Q: The target is a bacterial acyltransferase: MALLPLARLQCALAGVAWGKGWLFYGLPILQRHRASTMHFGAHLTLRSLAASNPLAPNHPVVLTTREAGAALSIGDHVGITGGAVVCAQRVSIGSRVMIGANSILCDTDFHPLDAAVRRERPLDAATAPVVIEDDVFIGMGCLILKGVTIGRGSVIGAGSVVTRDVPAGVIAAGSPARVIRAL

The starting design is a 91-residue minibinder: MEEQLKKLSLDQLRAGVRQYLAQRVEDAIENGADIAVEVTDEQIDEAVDEIEEVGKELSGSDDPAEAFLALVLEIFSDSELAQILQFAQQA

Folding the sequences together gives this model.
Amino acid sequence: MALLPLARLQCALAGVAWGKGWLFYGLPILQRHRASTMHFGAHLTLRSLAASNPLAPNHPVVLTTREAGAALSIGDHVGITGGAVVCAQRVSIGSRVMIGANSILCDTDFHPLDAAVRRERPLDAATAPVVIEDDVFIGMGCLILKGVTIGRGSVIGAGSVVTRDVPAGVIAAGSPARVIRAL
Amino acid sequence: MEEQLKKLSLDQLRAGVRQYLAQRVEDAIENGADIAVEVTDEQIDEAVDEIEEVGKELSGSDDPAEAFLALVLEIFSDSELAQILQFAQQA
């Protein structure tokens, strides 16, 4: 069952205005940096309860903006089960996107790759935007890494690691993911 | 801490959660969350009532306190549960 009163309260506490037709099954973790933006469209469905899905989320859905100026946007009719969307710069998810259980989208390396830089400035990480276009279906257990655009209508096979752009209208899979065929 | 929560009555558990949520609203207002200013006591009470109702549906338990706690353990972190316990023991 959806938790409407409690979910609305938690959105208010995170500074996120409640949207039309939202359904939260369990409580997501919403962590918005005070100088960042989160804009979510209508009919958002977040599944955070293990008991609410046979492919149970490993933890609540995490939606986080980590830095000043970060912008997380989600269009209409998006569904997310567990997993995380980590935004340090920009993550844009279109409309009618389905993100399967426990997939992670992140636009940051979290830490510098150079060991000397990491010792001195451990939070000075590379970032690059992630863009998920409309009608994309991301399978369960996927990792979508910084700088990736997934084109309209494409399907990402379960367990994939996406390190490069995926064209529109294809199925891509693997680690690293590659195009399997046109749809 | 789960064992300590299991010893509490439904009224204590409800009060603990209610007080924790009220404290979170107060903290958010202090930290400048404009939307949190609009949260009312009625909305907090509705949230607590929802936990009880959904807990009954999901747990299958005939014990209202057990059903309430089952959902509380699912949705709150360990640090949140510690605060809930502290408030509940003072109620």

A: All structures and binding effects here are predictions from modelled interfaces, not measurements.

Q: Could I35L+L58T boost binding to the target?

A: No, it likely reduces binding. The binder's loop residue Ile35 rests against target Ala12, Gly15, Val16 and Ala17, while Leu58 in helix 3 has no lasting contact. The variant has no reliable modelled placement, and neither replacement can be singled out.

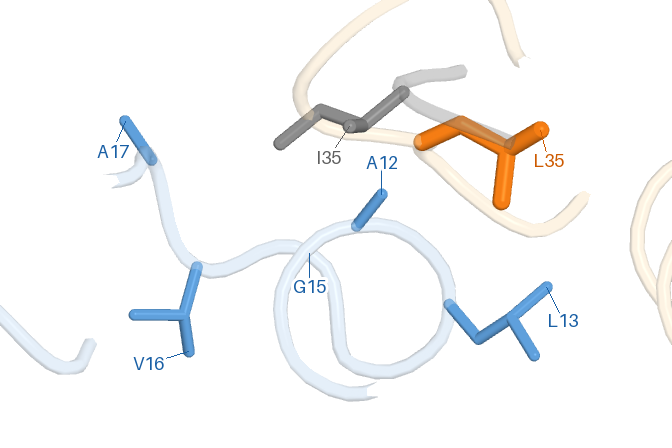
I35L, with the old side chain gray, the new one orange, and target Ala12, Gly15, Val16 and Ala17 blue. In every panel, a dashed line is a polar contact in that particular model; only those that persist from model to model count as bonds in the text.

Q: Should L58G+I75P be considered a downgrade from the working design?

A: Yes, a predicted downgrade, with an uncertain binding position. Ile75 in binder helix 4 normally meets target Leu27. Glycine and proline both tend to destabilize helices, so either could contribute.

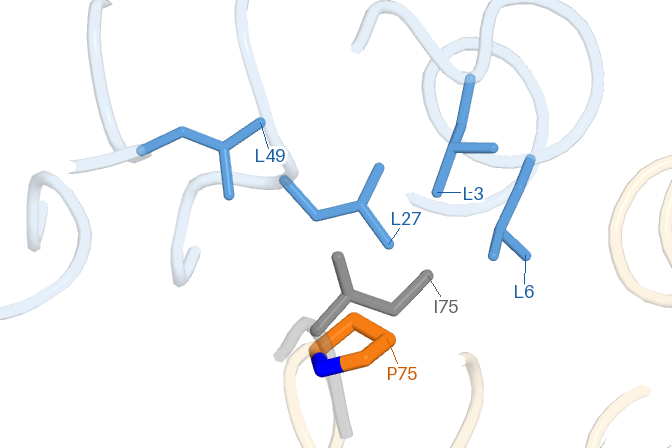
I75P near target Leu3, Leu6, Leu27 and Leu49.

Q: Might E46M+E50Y bind more poorly?

A: Yes, far poorer binding is expected. Both glutamates in binder helix 3 lie against target Pro5. Glu50 also touches target Leu3 and hydrogen-bonds to the backbone of Leu4 and Leu6. No convincing complex emerges, perhaps because the new side chains fit this stretch badly.

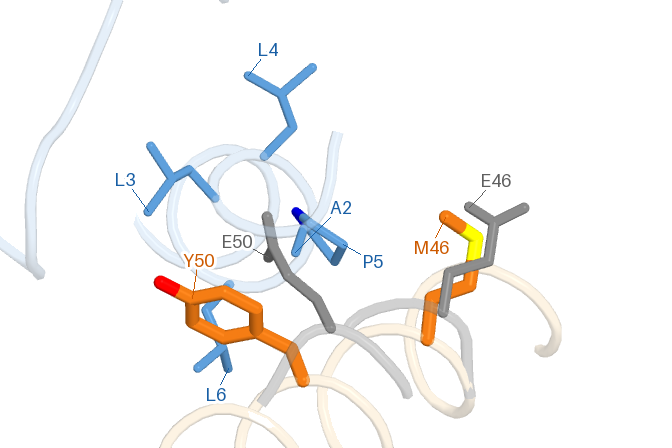
E46M+E50Y beside target Ala2 through Leu6.

Q: How does A28G+E74K fare against the working design?

A: It is predicted to fare far worse, without a clear docking position. Ala28 in binder helix 2 contacts target Leu13, and Glu74 in helix 4 grazes target Leu49. Losing the methyl group, loosening the helix or reversing the charge could each matter.

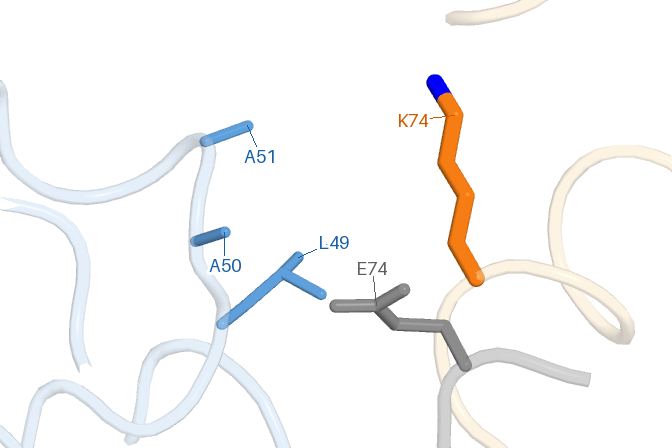
E74K near target Leu49, Ala50 and Ala51.

Q: Is V25N+E57Q an upgrade or a downgrade?

A: A large predicted downgrade. Val25 in binder helix 2 sits against target Leu13, whereas Glu57 in helix 3 only brushes target Met1. Polar asparagine plausibly suits the leucine poorly, but there is no dependable structure to confirm that.

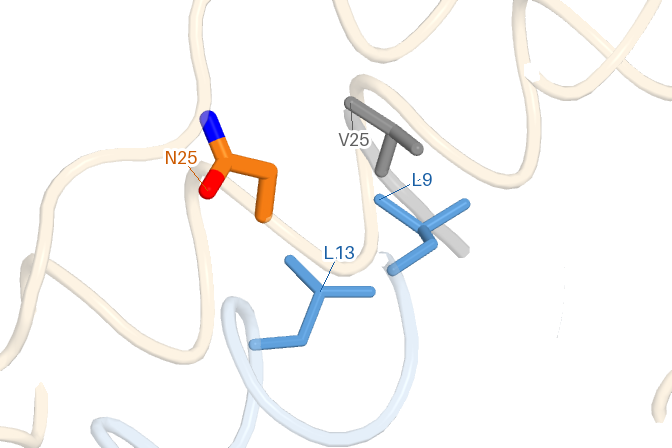
V25N beside target Leu9 and Leu13.

Q: Could E50V strengthen binding?

A: No, binding likely stays level, so it is not kept. Valine retains the contacts with target Leu3 and Pro5 but gives up the backbone hydrogen bonds, and binder Ala47 loses touch with Pro5. Nonpolar packing without a charge to bury may compensate.

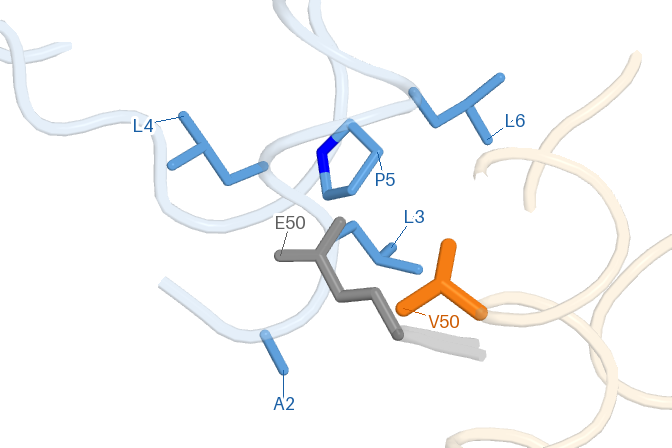
E50V beside target Ala2 through Leu6.

Q: Does L58Q count as a downgrade?

A: Yes, it is predicted to be one, and its placement is unresolved. Binder Leu58 has no consistent target partner, so contacts do not explain this. The leucine may support the binder's own fold.

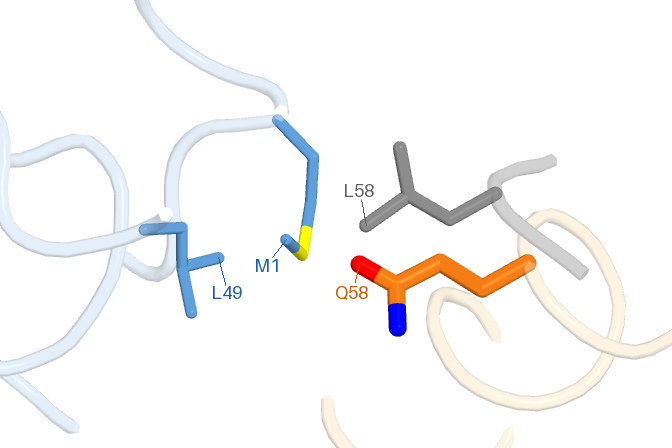
L58Q near target Met1 and Leu49.

Q: Would A47V be expected to bind more weakly?

A: No, predicted binding is similar, and alanine stays. In binder helix 3, valine keeps the contacts with target Pro5 and Leu6 and reaches Leu9, while binder Leu58 picks up target Met1. However, target Leu6 loses its hydrogen bond with binder Glu50 and its contact with Ile51, which may cancel the gains.

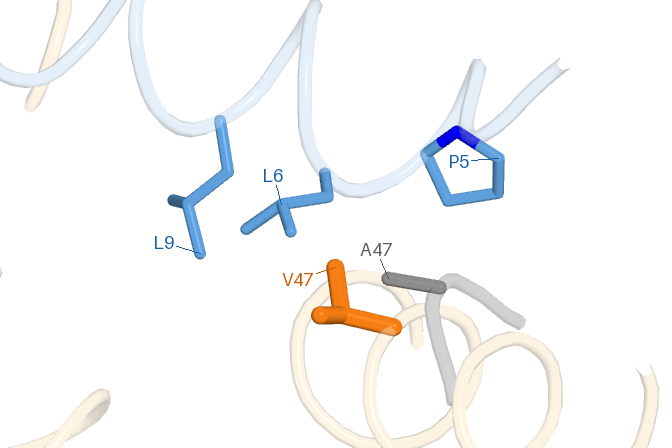
A47V beside target Pro5, Leu6 and Leu9.

Q: How does L21V+L71E compare?

A: It is expected to fare worse. Leu21 in binder helix 2 meets target Leu9, and Leu71 in helix 4 skims target Leu3. Valine shortens one side chain and glutamate adds charge near a greasy surface. Either could hurt, though the bound arrangement is uncertain.

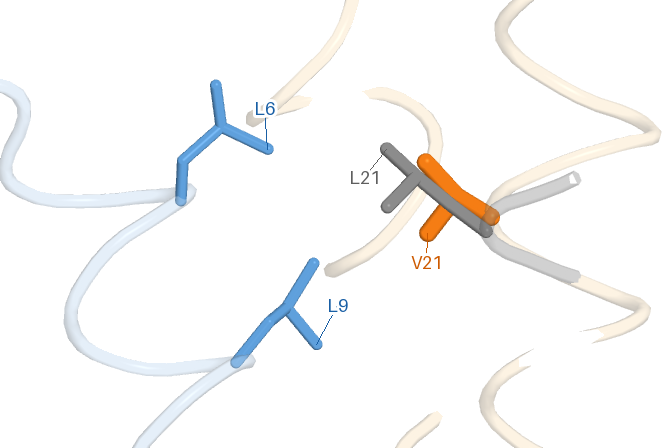
L21V beside target Leu6 and Leu9.

Q: Is E50Y+L71F a step up or down?

A: A predicted step down, with no trustworthy docking. Both binder positions lie by target Leu3, where aromatic rings may be too bulky, and tyrosine removes the carboxylate that bonds to the target backbone.

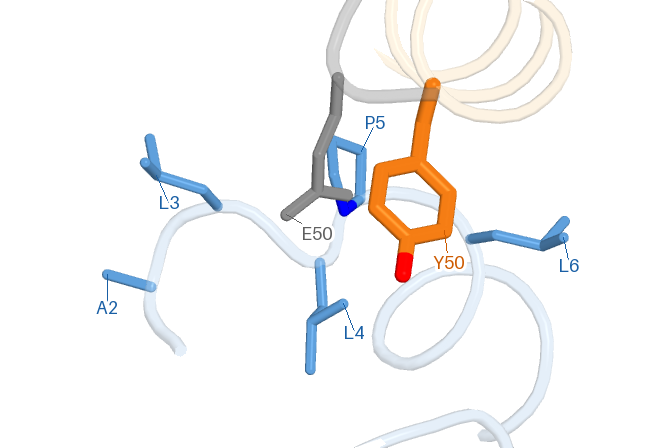
E50Y beside target Ala2 through Leu6.

Q: Could A47S improve binding?

A: Yes, it likely does, and it becomes the working design. Serine preserves alanine's contacts with target Pro5 and Leu6 and adds a hydrogen bond to the Pro5 backbone. Since valine brings no net gain here, a small hydrogen-bond donor seems more useful than bulk.

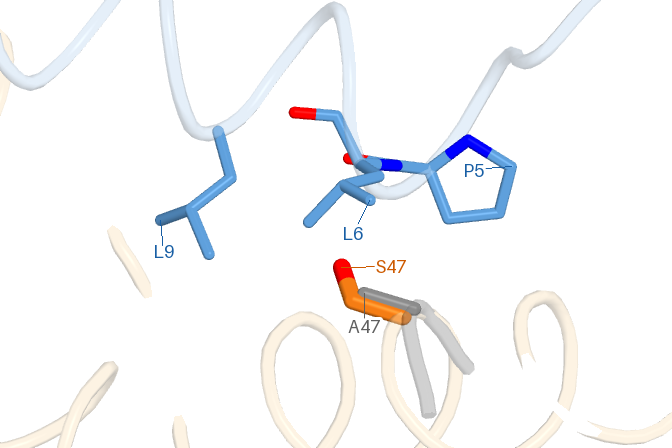
A47S beside target Pro5, Leu6 and Leu9.

Q: Should we regard E50D as a downgrade from that design?

A: Yes, a computed downgrade. Aspartate still touches target Leu3 and Pro5 and bonds to the Leu4 backbone, but loses the bond to Leu6. Valine is tolerated with neither bond, so the cost may come from holding a less well satisfied charge at the interface.

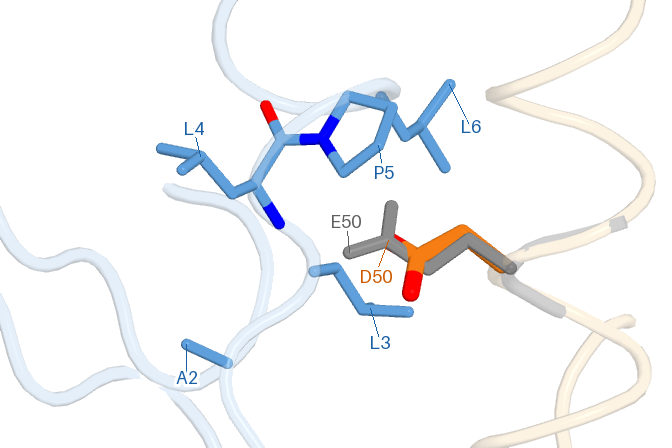
E50D beside target Ala2 through Leu6.

Q: Might A28H+A33I weaken binding?

A: Yes, much weaker binding is expected. Binder Ala28 lies against target Leu13, and Ala33 in the binder's loop lightly touches target Ala12, Leu13 and Gly15. Larger side chains may crowd this spot, although no credible complex is available to show it.

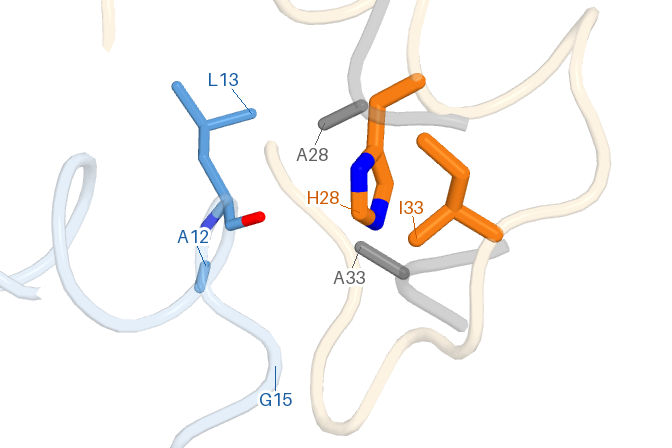
A28H+A33I near target Ala12, Leu13 and Gly15.

Q: How does L21V+A28G fare?

A: Far worse in the prediction, with no settled placement. In the working design, Leu21 contacts target Leu6 and Leu9, and Ala28 contacts target Leu13. Trimming both may remove nonpolar packing and loosen helix 2.

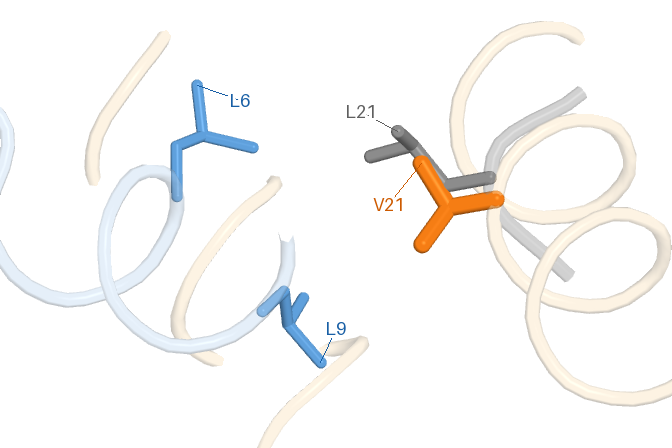
L21V with target Leu6 and Leu9.

Q: Is I75V+Q86A an upgrade or a downgrade?

A: A predicted upgrade, and both replacements join A47S in the working design. Binder Val75 keeps isoleucine's contact with target Leu27, while position 86 in helix 5 has no stable contact before or after. Binder Glu50 gains packing against target Leu4, but the contacts do not reveal which replacement helps.

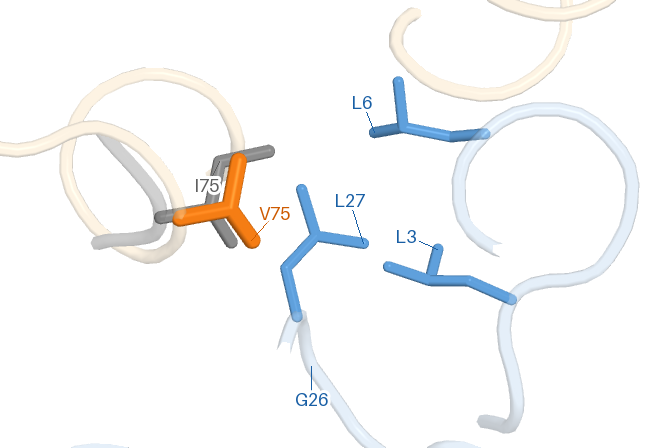
I75V near target Leu3, Leu6, Gly26 and Leu27.

Q: Could R24K+A33N boost binding?

A: Yes, it likely does, and both are kept. In binder helix 2, Lys24 lies against target Leu13 as arginine does. Where Ala33 only grazes target Ala12 and Leu13, asparagine hydrogen-bonds to their backbone. Binder Leu58 gains target Met1, while binder Leu21 and Ala28 lose target Leu6 and Leu13, respectively. The amide may help by satisfying exposed backbone at the end of the target helix, though its effect cannot be separated from the lysine's.

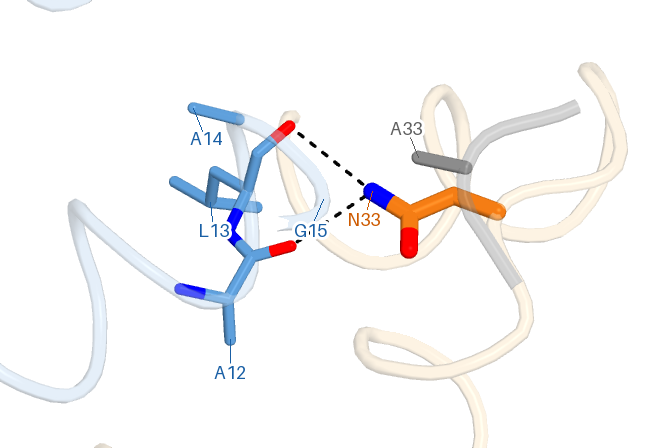
A33N beside target Ala12 through Gly15.

Q: Which design is best overall?

A: The one carrying R24K+A33N+A47S+I75V+Q86A, which has a confidently modelled interface and is predicted to bind far better than the start.

Its sequence is: MEEQLKKLSLDQLRAGVRQYLAQKVEDAIENGNDIAVEVTDEQIDESVDEIEEVGKELSGSDDPAEAFLALVLEVFSDSELAQILAFAQQA

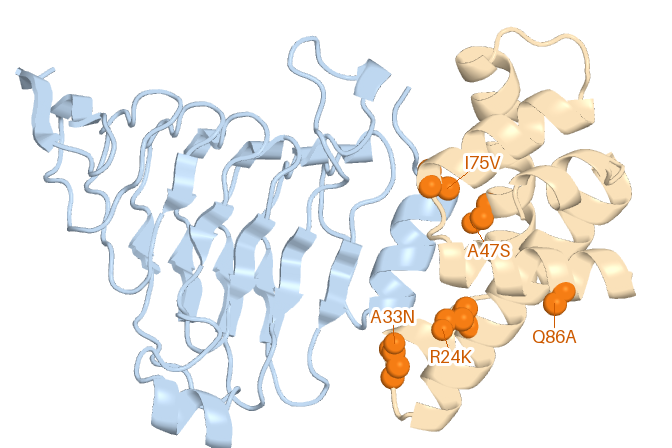
The final complex, with the target pale blue, the binder pale orange and the replaced side chains as orange spheres.

Q: What does this target want from a binder?

A: The predictions favor nonpolar cover for the target's leucine-rich N-terminal stretch. Binder Leu21 and Val39 meet target Leu9, Lys24 and Val25 meet target Leu13, and Ile35 covers target Ala12 and the following loop. Along binder helix 3, Glu46, Ile51, Val54 and Leu58 together cover target Pro5, Leu6, Leu3 and Met1. Binder Glu74 and Val75 extend the interface to target Leu49 and Leu27.

They also favor polar groups that reach the target backbone: a small serine at binder position 47, glutamate rather than aspartate at 50, where valine is tolerated, and asparagine at 33, at least alongside Lys24.

They disfavor glutamine in place of binder Leu58. With less certainty, because these replacements come in pairs, they also argue against glycine or proline in the binder's helices, tyrosine at 50, bulk at 28, a shorter side chain at 21 and polar residues at 25 or 71.